# Shaping a minibinder against an archaeal MIP18 family-like protein

The starting design was a helical minibinder of 69 residues that lay against its target mainly through its third helix. The target was a MIP18 family-like domain-containing protein from Archaea, possibly just one domain of it.

Target sequence: MSLARLLRGRKEPHGKAITDSSILKGVEVNEIGIVELWIKPSNPHCPCCLDDLCRLRDQVSRQKGISDCHIEVVGIPQSDRWTAAVNER

Starting binder sequence: LPRAIRELFRAYRRLKRAGRGRSREFREAARDFRRRLRRVARENPDNQAAQLLIELFEAEAERLVRENQ

Predicted complex (target, then binder):
């Protein structure tokens, strides 16, 4: 419930809603409160986009009822490197 | 590190603002920004997020320098 509100209220650094289908490619929440998000950043060369995803993961992981969040970065060059960076503890 | 990253974004915003102004102001901001990037890279050699962020910032600084010429 609060996850949906958090996502709907959020814009990414270049002004699109993070829930835009060009950006949010998938959402999964399992039985123990682990969230997985599949996200294509709007600009794969922008440091602000990387920072925003790091903050998003942290904010989601702090939501009541959520035990952890993983963001899978997709659709860009070096997506595996972005994924590792965004989910670094 | 979160403080260092906030300071990098402040320096980045200053550099972008200076790019609309005088050449000397821009060169000074660019030198300051690159110095800060090098320091963060040195202090966080094993942090993957910091290293990727710095690489993105370095490329952005190069682009801004090219546009200001």
């Amino acid at each position: 419930m609060s996850l949906a509100r958090l996502l709907r209220g959020r814009k990414e650094p270049h002004g699109k809603a993070i829930t835009d289908s060009s950006i949010l490619k998938g959402v999964e929440v399992n039985e123990i409160g682990i969230v997985e998000l599949w996200i294509k950043p709007s600009n794969p060369h922008c440091p602000c986009c990387l920072d925003d995803l790091c903050r998003l993961r942290d904010q989601v992981s702090r939501q009541k009822g959520i035990s952890d969040c993983h963001i899978e970065v997709v659709g860009i060059p070096q997506s595996d490197r972005w994924t590792a960076a965004v989910n670094e503890r | 590190l979160p403080r260092a990253i906030r300071e990098l974004f402040r320096a980045y915003r200053r550099l972008k603002r200076a790019g609309r102004g005088r050449s000397r102001e821009f060169r000074e901001a660019a030198r300051d920004f690159r110095r800060r990037l090098r320091r963060v890279a040195r202090e966080n050699p094993d942090n993957q997020a910091a290293q990727l962020l710095i690489e993105l910032f370095e490329a952005e600084a190069e682009r801004l320098v090219r546009e200001n010429q």

All structures and binding effects described here are computed estimates, not measurements.

The binder's Leu52, Leu53, Leu56 and Phe57 covered a largely nonpolar patch around the target's Pro47, Leu50 and Trp82, with Phe9 reaching in from helix 1. Nearby, binder Glu55 formed a salt bridge with target Arg81, and the binder's backbone at Gln48 and Ala49 hydrogen-bonded to target Glu88. Each mutant was built from and compared with the working design, meaning the best binder so far.

## The nonpolar patch and its rim

The first mutant changed phenylalanine 9 to tryptophan and glutamine 48 to proline, and was predicted to bind less avidly than the starting design. The larger ring still rested on the target's Pro47, Cys48 and Asp51, but both backbone hydrogen bonds to target Glu88 disappeared. Proline has no amide hydrogen to donate, which may explain the loss.

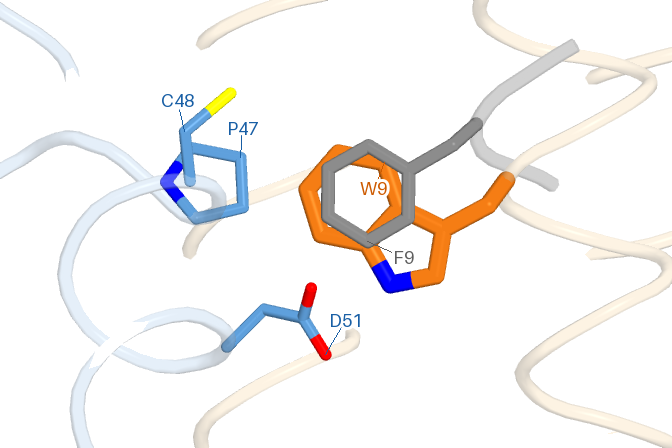
Phenylalanine 9 to tryptophan, with the old side chain in gray, the new one in orange, and target Pro47, Cys48 and Asp51 in blue. In every panel, a dashed line is a polar contact in that particular model; the text counts only contacts that most of the models share.

With alanine 49 to arginine and leucine 56 to valine, both in helix 3, predicted engagement was impaired. The arginine gained hydrogen bonds to the target's backbone at Ala85, Val86 and Glu88, but approached the like charge of target Arg57. The leucine had touched the target's His45, Pro47, Leu50 and Trp82, whereas the shorter valine reached only Pro47. Repulsion, lost packing or both probably outweighed the new bonds.

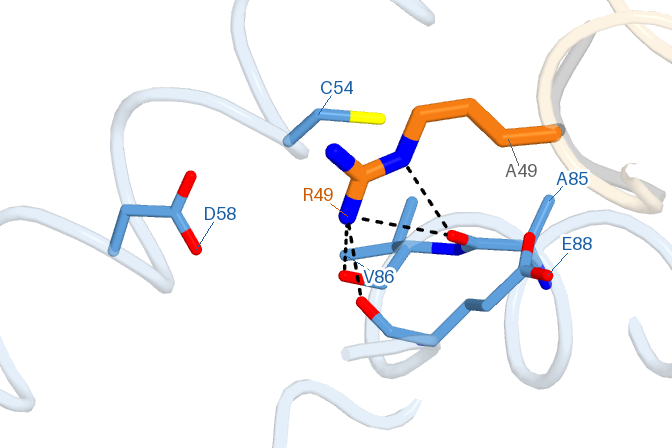
Alanine 49 to arginine, with target Cys54, Asp58, Ala85, Val86 and Glu88.

After changing phenylalanine 9 to isoleucine and leucine 53 to aspartate, the complex was expected to form far less readily. The binder could not be placed reliably. Its Leu53 had lain against target Pro47 and Leu50, and burying a carboxylate there would probably be costly, although losing the ring at position 9 may also have mattered.

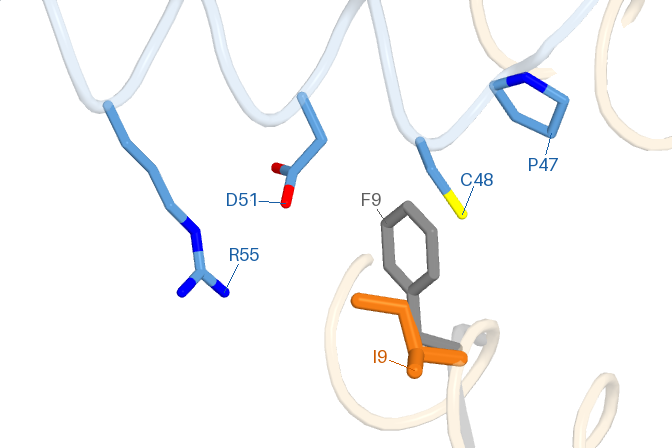
Phenylalanine 9 to isoleucine, laid onto the earlier design's pose beside target Pro47, Cys48, Asp51 and Arg55.

The mutant combining glutamine 51 to histidine with phenylalanine 57 to tyrosine was predicted to bind less avidly. These helix 3 positions behaved much as before, with 51 grazing target Arg81 and 57 resting on target Pro47. However, binder Phe9 lost its packing against target Pro47 and Asp51, so the added hydroxyl may have disturbed how the two rings shared this surface.

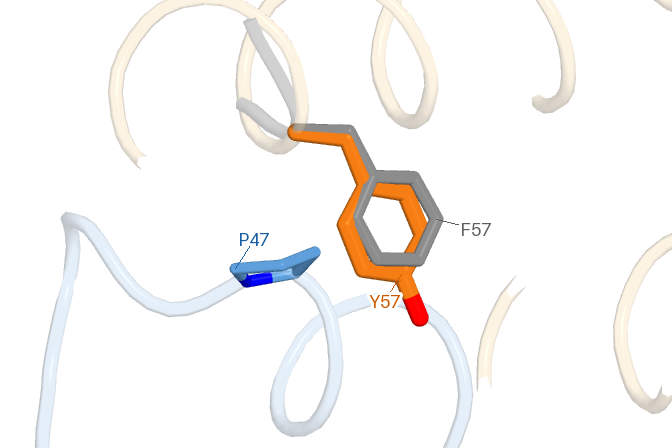
Phenylalanine 57 to tyrosine, beside target Pro47.

When the binder took on phenylalanine 9 to tyrosine and phenylalanine 57 to methionine, modelled engagement was severely impaired. The methionine still met target Pro47, but the tyrosine let go of target Pro47 and Asp51, keeping only Cys48. Proline rings pack well against aromatic faces, and this one had lost both of its aromatic partners, a plausible reason for the drop.

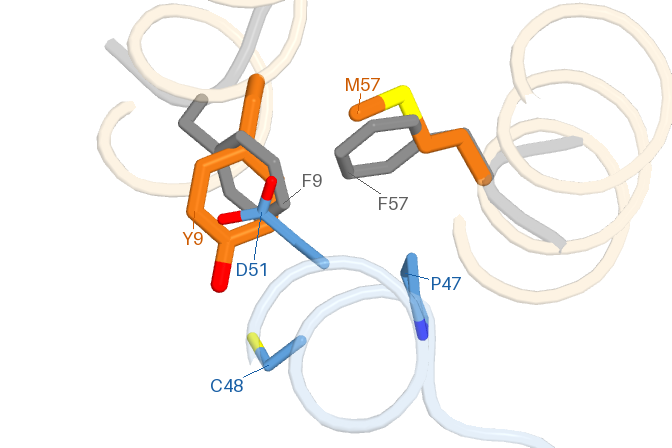
Phenylalanine 9 to tyrosine and phenylalanine 57 to methionine, with target Pro47, Cys48 and Asp51.

## Helix 3 and its neighbours in helix 1

With leucine 56 to asparagine and phenylalanine 57 to isoleucine, the complex was predicted to form much less readily. No dependable arrangement emerged. A polar amide would presumably be a poor replacement for leucine against target Leu50 and Trp82, and the ring next door was removed at the same time.

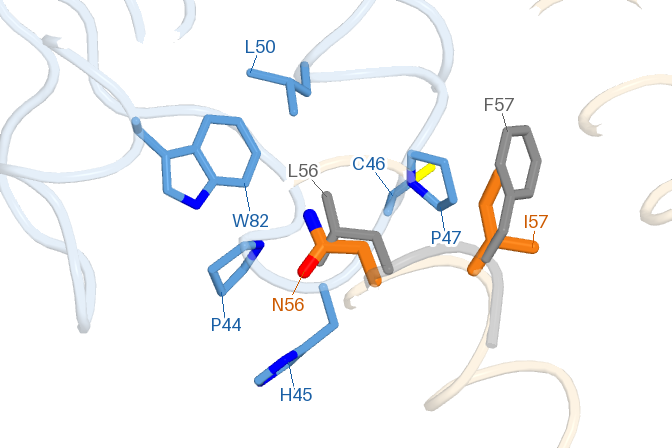
Leucine 56 to asparagine and phenylalanine 57 to isoleucine, with target His45, Pro47, Leu50 and Trp82.

Changing isoleucine 5 to alanine and phenylalanine 57 to isoleucine gave a mutant expected to bind far less avidly. Position 5, in helix 1, lost its faint contact with target Asp51, while the new isoleucine stayed on target Pro47 and binder Leu1 picked up target Cys54. These small shifts did not explain so large a decline.

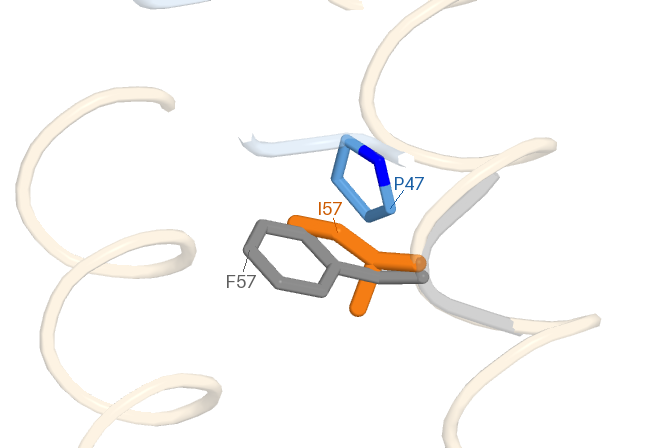
Phenylalanine 57 to isoleucine, beside target Pro47.

With glutamate 55 to glutamine and leucine 56 to phenylalanine, computed engagement was greatly weakened. The binder's placement was too uncertain to read contacts from. Neutral glutamine cannot keep a salt bridge with target Arg81, and phenylalanine may have been too bulky for the leucine's site, but the two effects could not be separated.

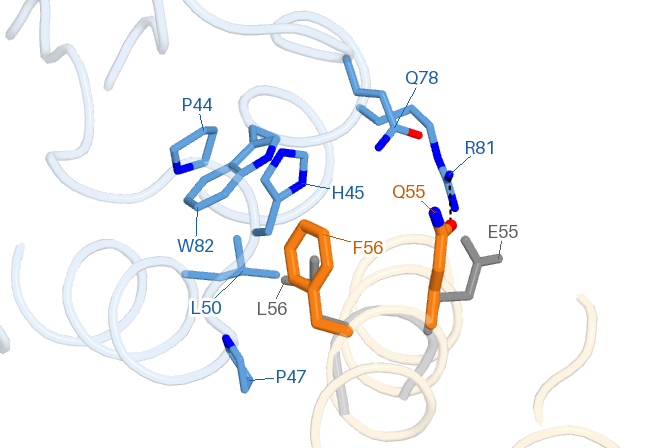
Leucine 56 to phenylalanine and glutamate 55 to glutamine, with target His45, Pro47, Leu50, Arg81 and Trp82.

After phenylalanine 9 to aspartate and leucine 56 to isoleucine, the complex was expected to form far less readily. Again there was no trustworthy structure. The aspartate would put a negative charge where the ring had met the target's acidic Asp51. Isoleucine, though as oily as leucine, branches closer to the backbone and may have fitted differently.

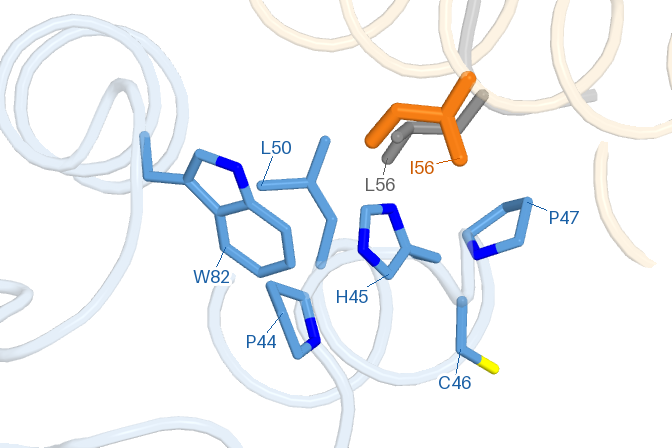
Leucine 56 to isoleucine, with target His45, Pro47, Leu50 and Trp82.

The mutant pairing phenylalanine 9 to tryptophan with leucine 56 to asparagine was predicted to bind much less avidly. It had no reliable position on the target. Tryptophan had kept its contacts in the first mutant, so suspicion fell more on the polar asparagine. The starting sequence remained the working design.

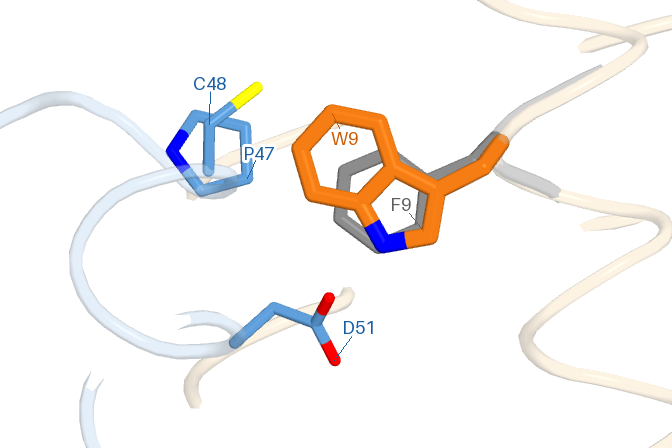
Phenylalanine 9 to tryptophan, laid onto the earlier design's pose beside target Pro47, Cys48 and Asp51.

## Around the target's His45 and Pro47

When the binder took on aspartate 46 to histidine and glutamate 60 to glutamine, predicted engagement was enhanced. Binder position 46, in the loop before helix 3, only brushed target Glu88 either way. In helix 3, Glu60 had lacked a stable partner, but Gln60 hydrogen-bonded to the backbone of target His45. An amide can donate a hydrogen bond where a carboxylate cannot, which may explain the gain, as might removing a negative charge near Glu88. Both substitutions entered the working design.

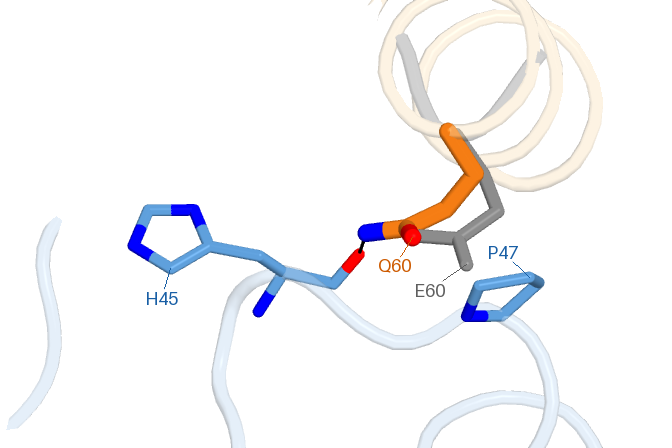
Glutamate 60 to glutamine, with target His45 and Pro47.

With leucine 56 to valine and phenylalanine 57 to tryptophan, the complex was predicted to form far less readily than with the new working design. Its geometry was left uncertain. Valine had already shown a shorter reach at this position, and a bigger ring beside it apparently could not compensate.

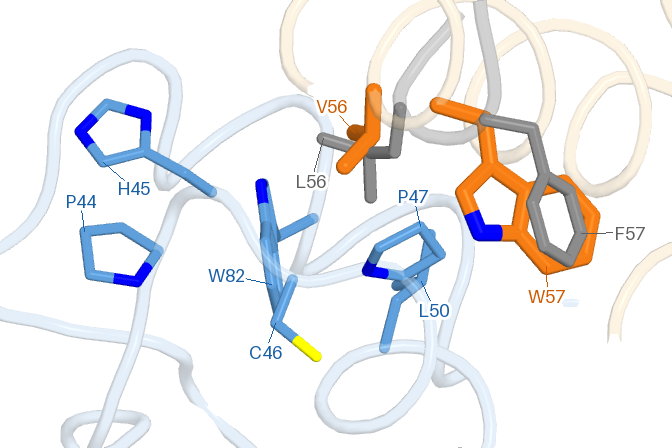
Leucine 56 to valine and phenylalanine 57 to tryptophan, with target His45, Pro47, Leu50 and Trp82.

Changing phenylalanine 57 to methionine and glutamine 60 back to glutamate gave a mutant expected to bind less avidly. The methionine stayed against target Pro47, joined by binder Tyr12, but the glutamate merely skimmed target His45 and Pro47, and the hydrogen bond was gone. This fitted a useful role for the amide, though the missing ring could also have been responsible.

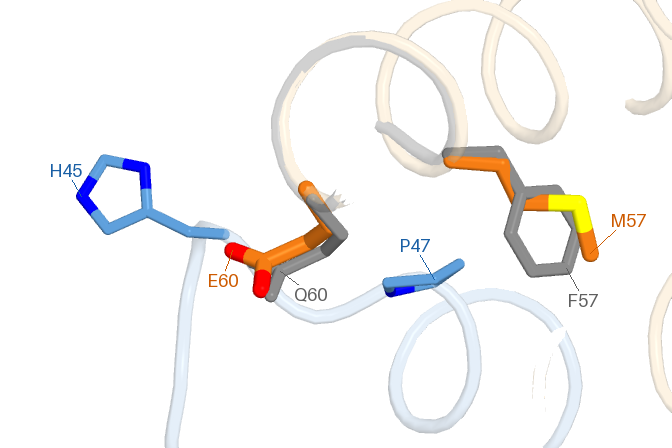
Glutamine 60 to glutamate and phenylalanine 57 to methionine, with target His45 and Pro47.

## Along the target from Arg81 to Glu88

With asparagine 47 to phenylalanine and glutamine 48 to asparagine, modelled engagement was roughly preserved. In the binder's loop, the phenylalanine leaned on target Glu88, which the old side chain had hardly reached. Binder Asn48 kept the glutamine's packing and backbone bond with Glu88, and added another hydrogen bond to it and contact with target Ala85. The extra contacts brought no clear benefit, and neither substitution was kept.

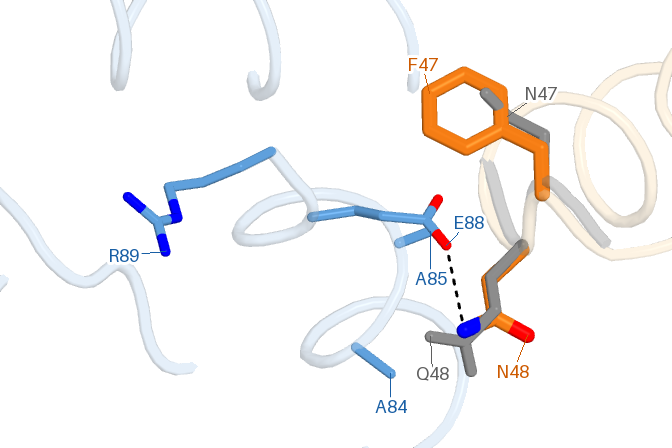
Glutamine 48 to asparagine and asparagine 47 to phenylalanine, with target Ala84, Ala85, Glu88 and Arg89.

After asparagine 47 to serine and glutamate 55 to aspartate, the complex was predicted to form more readily. The serine turned a glancing contact with target Glu88 into a hydrogen bond, although binder Gln48 stopped packing there. The aspartate held the salt bridge to target Arg81 with a shorter, less flexible side chain. Either the well-placed hydroxyl or the reduced flexibility could have helped, and both substitutions were carried forward.

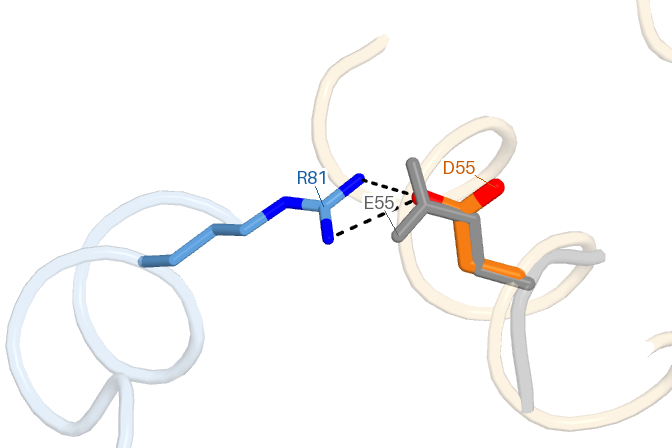
Glutamate 55 to aspartate, beside target Arg81.

The mutant with isoleucine 5 to valine and alanine 49 to tyrosine was expected to bind about as well as the working design. The valine, like the isoleucine, only grazed target Asp51. The tyrosine kept the alanine's contacts, reached target Leu50 and Cys54, and hydrogen-bonded to Asp51. The contacts did not reveal why this brought no gain, and the mutant was set aside.

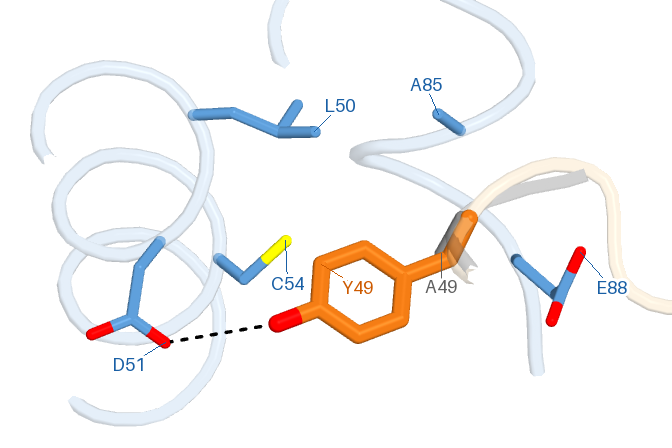
Alanine 49 to tyrosine, with target Leu50, Asp51, Cys54, Ala85 and Glu88.

## The whole interface

The best design overall carried aspartate 46 to histidine, asparagine 47 to serine, glutamate 55 to aspartate and glutamate 60 to glutamine. It was predicted to bind far better than the start, and its interface was modelled with confidence.

Final binder sequence: LPRAIRELFRAYRRLKRAGRGRSREFREAARDFRRRLRRVARENPHSQAAQLLIDLFEAQAERLVRENQ

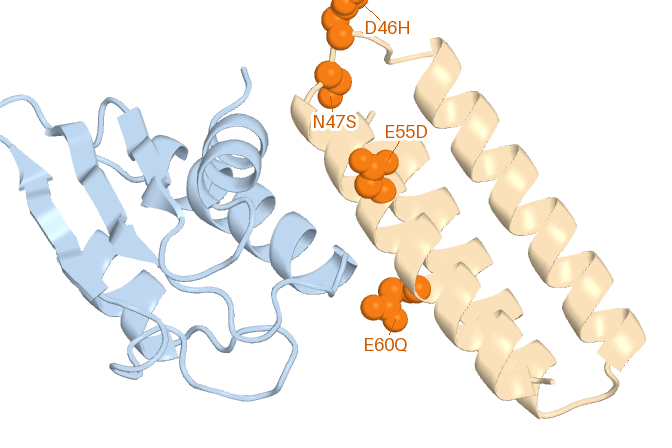
The final complex, with the target in pale blue, the binder in pale orange and the side chains that differ from the start as orange spheres.

The predictions favored a binder with a nonpolar centre: phenylalanines at 9 and 57 against target Pro47, and leucines at 52, 53 and 56 over the patch around target Leu50 and Trp82. Every mutant that altered binder position 9, 53, 56 or 57 fared worse, even with similar side chains. Substitutions always came in pairs, however, so individual roles remain inferences, and Leu52 was never varied.

At the edges, the predictions favored polar groups matched to specific partners: glutamine at binder position 60 for the backbone of target His45, an acid at 55 for target Arg81, and serine at 47, along with the backbone of 48 and 49, for target Glu88. They argued against proline at 48, against charged or polar groups in the centre, and against resizing its side chains. Larger aromatics at 47 or 49 were tolerated, but their added contacts did not improve predicted binding.